# Minibinder design against a Nocardioides Roadblock/LAMTOR2 domain-containing protein

A leucine on an exposed strand marked the centre of the site on this Roadblock/LAMTOR2 domain-containing protein from Nocardioides, meeting both a helix and a strand of the 69-residue starting binder. Every structure and binding outcome described here was computed rather than measured.

Target sequence: MTAELISPPSTRSGASWSARATRRRREQLLGRAPATDSPVHHLWASLVEVLGAIDGPSTALLATAGGDPVAVHGLAGSDVARVARQDRAVFGARIPDTVPDGPAPVETVELTLGLRHTVIASVPAGGGHLLSVTAQGVSIQVLEAWTRRLAEDIRAALSVATR

Starting binder: MREIEPDDDRFEDLIDTLLEMVRDQSDSDGPVTVRVRYPGPDGDTIVIVVVVYDKDDIRIIRLYLRREQ

Here is the predicted structure of the unmutated complex.
Amino acid sequence: MTAELISPPSTRSGASWSARATRRRREQLLGRAPATDSPVHHLWASLVEVLGAIDGPSTALLATAGGDPVAVHGLAGSDVARVARQDRAVFGARIPDTVPDGPAPVETVELTLGLRHTVIASVPAGGGHLLSVTAQGVSIQVLEAWTRRLAEDIRAALSVATR
Amino acid sequence: MREIEPDDDRFEDLIDTLLEMVRDQSDSDGPVTVRVRYPGPDGDTIVIVVVVYDKDDIRIIRLYLRREQ
């Protein structure tokens, strides 16, 4: 019996399909950081290295105030818009001290869901951004410190670029 | 910890978002606690949502608002 038409890819449950979708998403994100954006790009690369050293899953997202992604780590492409919206809703529920004397500071919100810690930080530069970092296997205090420092560095980089 | 009325309009959108995030976490069978800390000049605001599944798999949500001194 000849079964020349019996080698269908339909027996794959989607594992290799998922891997291709993930690679395509990652390649798009790397392509979105062209050479002219090197200060933010290098800061982001440093975060990704730090997160890669954690024994556990991690994600990160830098988005504009309107929710458009600027840099992504660890999120499937189909999750990015949802996470951007969730970050805005959680951060936006804070009672802002928006009438301070002087420039707007980096502010953080800490969220813990089960074993996962998330820190959402404002980046008050370049029209406004939100940075969120989620990780397991690191204390909320450490994650807050890393996220705040990165947000401060991104703010500084964006402020210089707009002069 | 002081319990504050869960129908504060300021937090309705937040609570809906936190519940969505709990539903997205499909790997938990037991009670799930979500804790959000908002630092502020007069102290921190803490929002705690506890999702409790009863023996009949009924979700019970408790909302706590606390200002830390």
């Amino acid at each position: 019996m000849t079964a020349e038409l019996i080698s269908p890819p339909s027996t794959r449950s989607g594992a290799s399909w998922s891997a291709r979708a993930t690679r395509r998403r990652r390649e798009q994100l790397l392509g979105r950081a062209p050479a002219t954006d090197s200060p933010v790009h290098h800061l982001w690369a440093s975060l990704v290295e730090v997160l890669g050293a954690i024994d556990g899953p991690s994600t990160a997202l830098l988005a504009t105030a309107g929710g458009d992604p600027v840099a992504v780590h660890g999120l499937a492409g189909s999750d990015v818009a949802r996470v951007a919206r969730q970050d805005r809703a959680v951060f936006g529920a804070r009672i802002p001290d928006t009438v301070p004397d002087g420039p707007a500071p980096v502010e953080t919100v800490e969220l813990t869901l089960g074993l996962r810690h998330t820190v959402i930080a404002s980046v008050p530069a370049g029209g406004g951004h939100l940075l969120s970092v989620t990780a397991q296997g690191v204390s909320i205090q450490v994650l807050e410190a890393w996220t705040r420092r990165l947000a401060e560095d991104i703010r500084a980089a964006l402020s210089v670029a707009t002069r | 910890m002081r319990e504050i009325e869960p129908d504060d309009d300021r937090f309705e959108d937040l609570i809906d978002t936190l519940l969505e995030m709990v539903r997205d976490q499909s790997d938990s069978d037991g009670p799930v606690t979500v804790r959000v800390r908002y630092p502020g000049p007069d102290g921190d605001t803490i929002v705690i949502v506890v999702v409790v599944y009863d023996k009949d798999d009924i979700r019970i949500i408790r909302l706590y608002l606390r200002r830390e001194q």

That leucine, target L111, lay against binder M21, V34 and V36. The binder's first strand paired with the target backbone at E110 and T112, while its helix ran along target R82 to A93.

## Trial 1: V34→I/V36→P

In the computational screen, V34→I/V36→P was predicted to weaken binding. On the binder's first strand, I34 still packed against target L111 and L113, but P36 only grazed L111. The pose shifted, and binder R37 lost its packing against target E110. Proline suits strands poorly, making it the likelier cause.

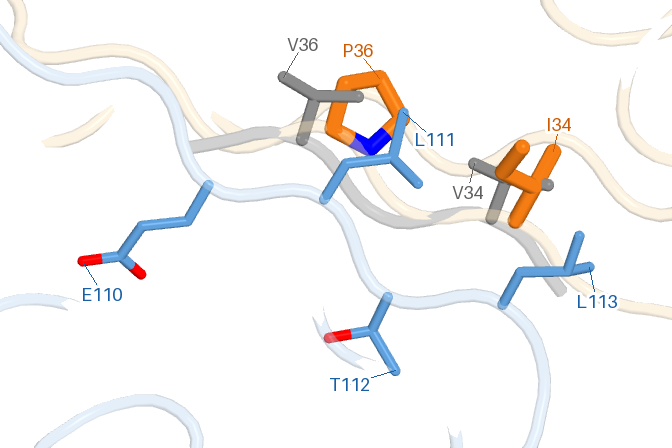
V34→I/V36→P beside target E110 to L113, with old side chains gray, new ones orange and target residues blue. Each close-up shows one of several predicted models, with close polar atoms joined by dashes; the description keeps to bonds found in a majority of the models.

## Trial 2: V34→A/V36→R

For V34→A/V36→R, the predicted consequence was much weaker binding. No reliable pose emerged, so the new contacts were unknown. Both valines had rested on target L111, and shrinking one while charging the other plausibly spoiled that hydrophobic fit.

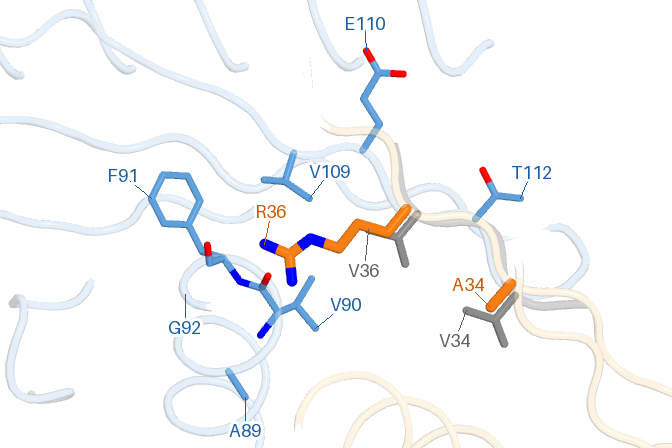
V34→A/V36→R laid onto the earlier pose, near target V90, V109, E110 and T112.

## Trial 3: E20→D/R35→D

The E20→D/R35→D variant was modelled to bind about as well as the running best, still the starting design. On the binder helix, the shorter D20 gave up a salt bridge to target R85 and a hydrogen bond to Q86, suggesting that these were dispensable. On the strand, D35 kept the backbone pairing with target T112 and added another hydrogen bond to that backbone.

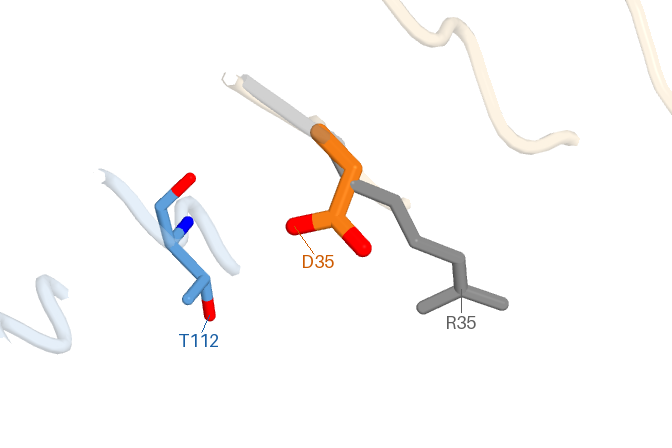
R35→D beside target T112.

## Trial 4: E20→N/V32→Q

With E20→N/V32→Q, predicted binding came out about the same. Binder N20 let go of target R85 and Q86, and Q32, on the first strand, only brushed target L113 where valine had packed. Neither original side chain appeared essential.

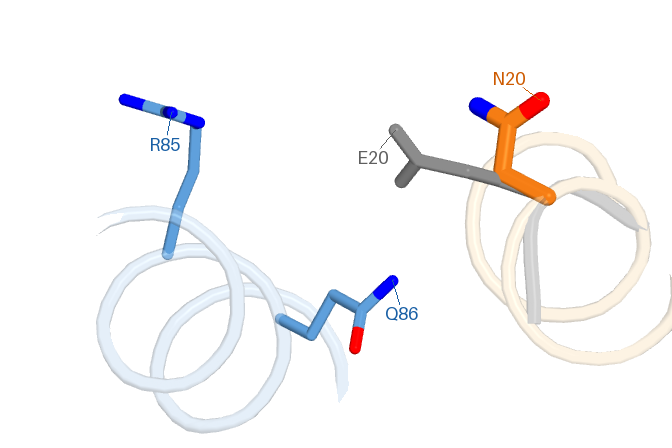
E20→N near target R85 and Q86.

## Trial 5: V22→L/V32→Q

The screen predicted that V22→L/V32→Q would leave binding essentially unchanged. The longer L22 reached from the binder helix to pack against target L113, while Q32 lost hold of that residue. The two effects may have cancelled, or both may have been small.

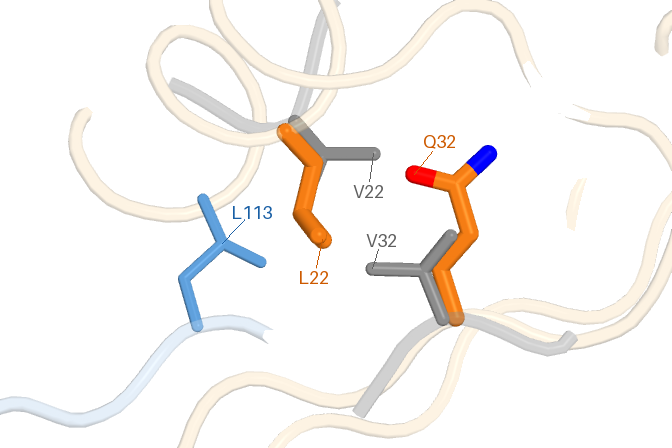
V22→L/V32→Q around target L113.

## Trial 6: F11→Q/L14→Y

The computed effect of F11→Q/L14→Y was a large loss of binding. On the binder helix, Y14 packed against target V90 and A93 as leucine had, and Q11 lost a faint contact with A93. The pose shifted, breaking hydrogen bonds from binder Q25 to target R116 and from binder Y38 to target V90. Tyrosine's bulk or the loss of phenylalanine could have been responsible.

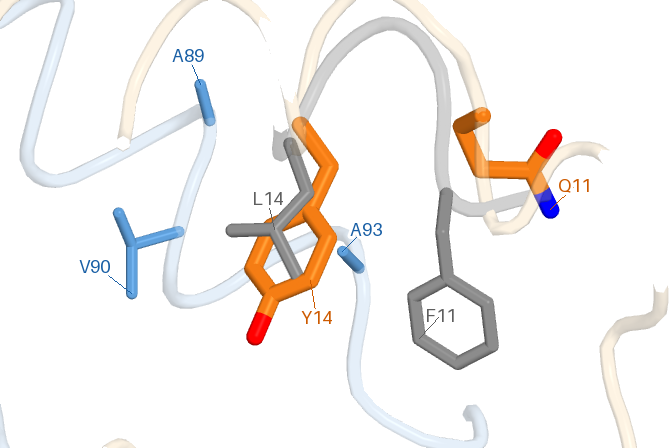
F11→Q/L14→Y beside target A89, V90 and A93.

## Trial 7: F11→Q/L18→F

The F11→Q/L18→F variant was expected to bind far less well than the running best. The contacts did not explain this, since F18 on the binder helix packed against target L111, which leucine had only skimmed. Sharing F11→Q with the previous trial hinted that F11 supported the binder's own fold, though that mutation was never tested alone.

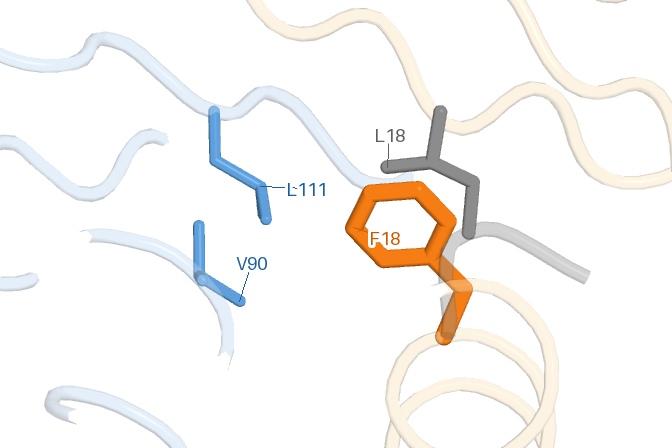
L18→F beside target V90 and L111.

## Trial 8: T17→D/M21→L

With T17→D/M21→L, predicted binding fell sharply. On the binder helix, D17 kept its contact with target A89 but lost Q86, and L21 scarcely reached target Q86 and L111, where methionine had packed. Binder V34 also came off target L113. Branched leucine may have lacked methionine's reach, and aspartate may have brought charge into a partly buried spot.

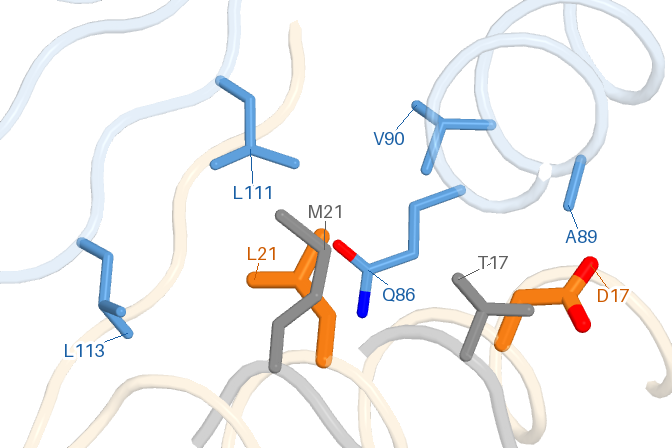
T17→D/M21→L among target Q86, A89, V90, L111 and L113.

## Trial 9: R23→E/P39→T

In the screen, R23→E/P39→T was predicted to strengthen binding, and it became the running best. Neither E23 on the binder helix nor T39 on the first strand held a steady target contact. The pose shifted and binder Y38 lost contacts with target V90 and A93, so the gain had no clear explanation at the interface. Removing proline may have relaxed the strand, or added negative charge may have suited this arginine-rich target.

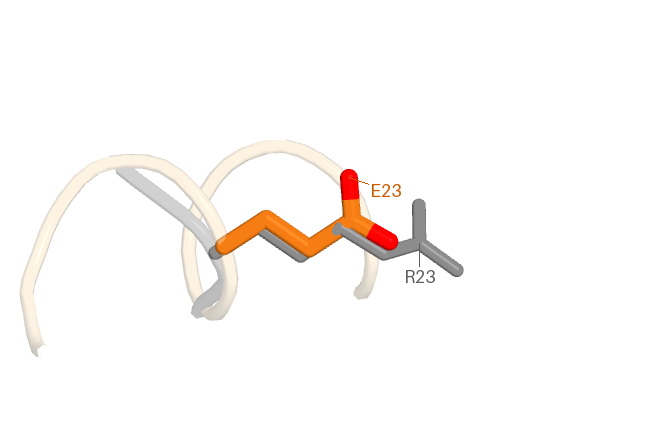
R23→E, with no target residue close enough to be drawn.

## Trial 10: R35→D/Y53→E

For R35→D/Y53→E, the predicted consequence was better binding, and both mutations joined the running best. Binder D35 kept the backbone pairing with target T112, while position 53, on the second strand, made no steady contact before or after. Hydrogen bonds appeared from binder R10, T33 and Y38 to the backbones of target G114's neighbourhood and the target helix: R10 to G92, T33 to G114 and Y38 to V90. Binder R37 lost its salt bridge to target E110. Longer strand pairing may have helped, but neither mutation could be credited alone.

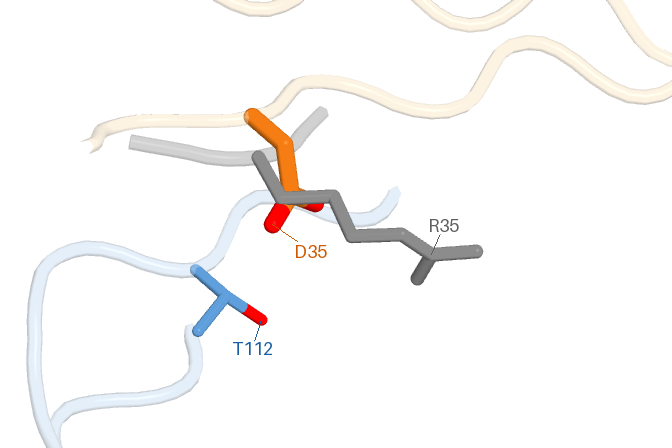
R35→D beside target T112.

## Trial 11: S26→A/L63→E

The S26→A/L63→E variant was modelled to bind less well than the running best. Binder L63, on the third strand, had paired with the backbone of target A3; E63 did not, and the pose shifted. The binder's loop residue A26 merely grazed target T22. Glutamate, a poorer strand former, may have loosened the pairing with the target's N-terminal tail.

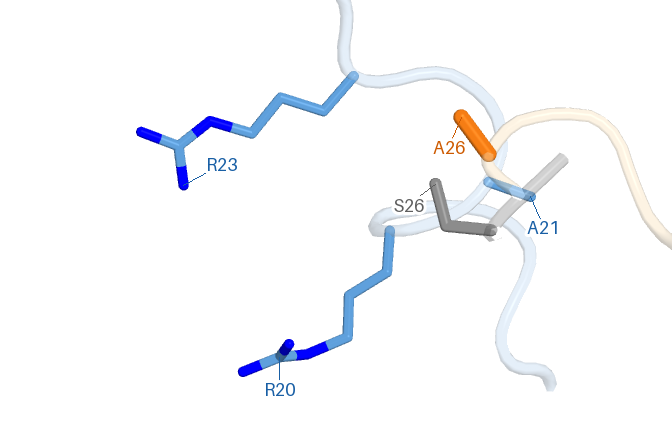
S26→A near target R20, A21 and R23.

## Trial 12: I4→F/R66→L

With I4→F/R66→L, predicted binding stayed about level. Binder F4 turned a glancing loop contact with target A93 into packing, while position 66, on the third strand, remained without a steady partner. Binder R10 lost its hydrogen bond to target G92, possibly offsetting any gain.

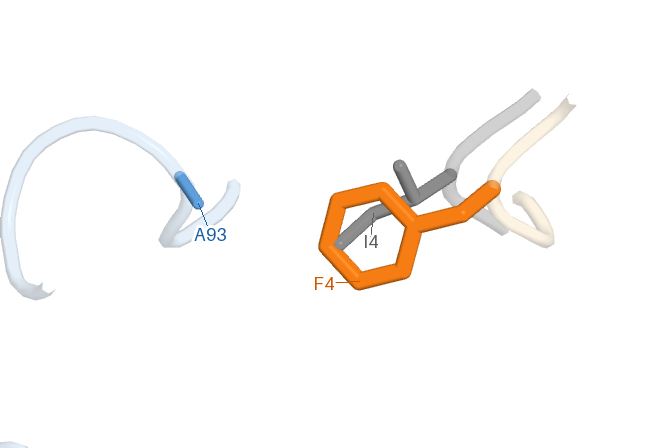
I4→F beside target A93.

## Trial 13: D13→R/Q25→Y

The screen predicted little change in binding for D13→R/Q25→Y. On the binder helix, R13 packed against target A89, which aspartate had hardly reached. In the loop, Y25 stayed on target L113 and traded a hydrogen bond to R116 for packing against G114 and R116. The bond from binder R10 to target G92 was again lost.

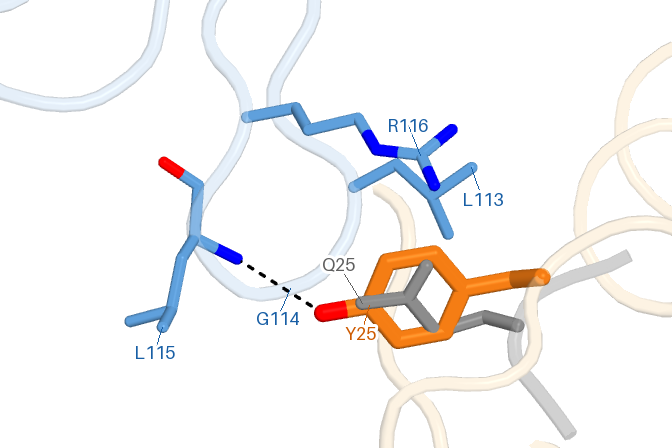
Q25→Y beside target L113, G114, L115 and R116.

## Trial 14: R10→K/S26→A

The computed result for R10→K/S26→A was that binding held. K10 on the binder helix lacked arginine's hydrogen bond to target G92, while A26 gained packing against target W17. Tolerance of S26→A here pointed toward L63→E as the likelier problem in trial 11.

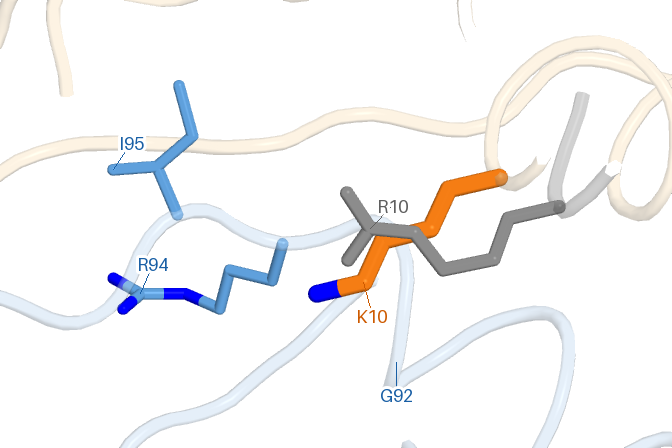
R10→K near target G92, R94 and I95.

## Trial 15: E23→R/I61→V

The E23→R/I61→V variant was expected to bind more weakly than the running best. Restoring binder R23 brought no steady contact, and V61, on the third strand, lost isoleucine's backbone pairing with target L5. The pose shifted, and hydrogen bonds to target V90, G92 and G114 disappeared. Either the charge reversal or a loosened hold on the tail could have accounted for the loss.

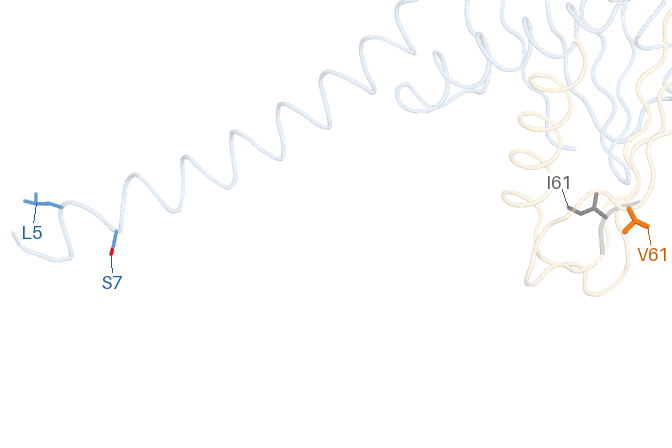
I61→V near target L5 and S7.

## Trial 16: Q25→E/L65→V

With Q25→E/L65→V, predicted binding was about the same. Binder E25 stayed against target L113 and replaced the hydrogen bond to R116 with a salt bridge. On the third strand, V65 paired with the backbone of target M1, which leucine had only brushed, while binder R10 lost its bond to target G92. The new contacts may have been too peripheral to matter.

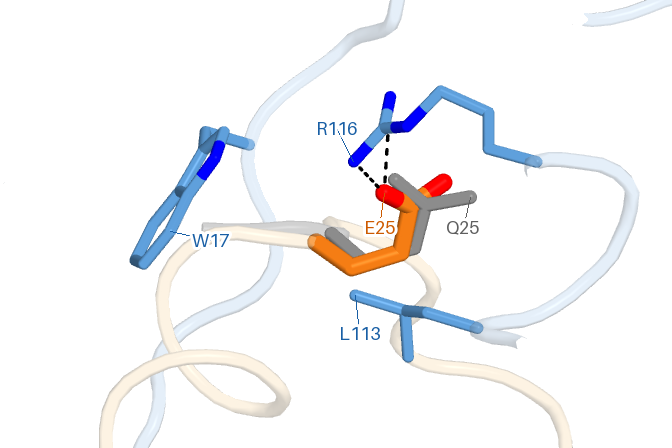
Q25→E near target W17, L113 and R116.

## The resulting design and what the target wants

The best design overall came from trial 10. It carried R23→E/R35→D/P39→T/Y53→E and was predicted to bind better than the start, with a confidently modelled interface.

Final binder: MREIEPDDDRFEDLIDTLLEMVEDQSDSDGPVTVDVRYTGPDGDTIVIVVVVEDKDDIRIIRLYLRREQ

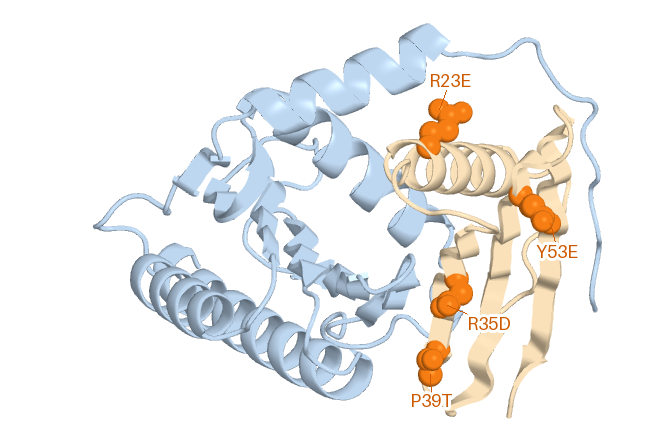
The final complex, with the target pale blue, the binder pale orange and side chains that differ from the start as orange spheres.

The predictions favored a hydrophobic centre, with binder M21, V34 and V36 over target L111, binder L14 against target V90 and A93, and the small, neutral T17 against target Q86 and A89. The binder's aromatic Y38 rested on target A93, R94 and V109. Backbone pairing flanked this centre: binder positions 33, 35 and 37 met target G114, T112 and E110, and binder I61 and L63 met target L5 and A3. Both gains made the binder more acidic, and one also removed a strand proline, though these effects were never separated.

Binder positions 10, 20, 25 and 32 tolerated the substitutions tried, and extra peripheral contacts brought no predicted benefit. The predictions disfavored variants that put proline or arginine at binder position 36, replaced F11 while enlarging L14 or L18, changed T17 and M21 together, or lost pairing with the target's tail. Because mutations came in pairs, these cautions apply most firmly to the combinations tested.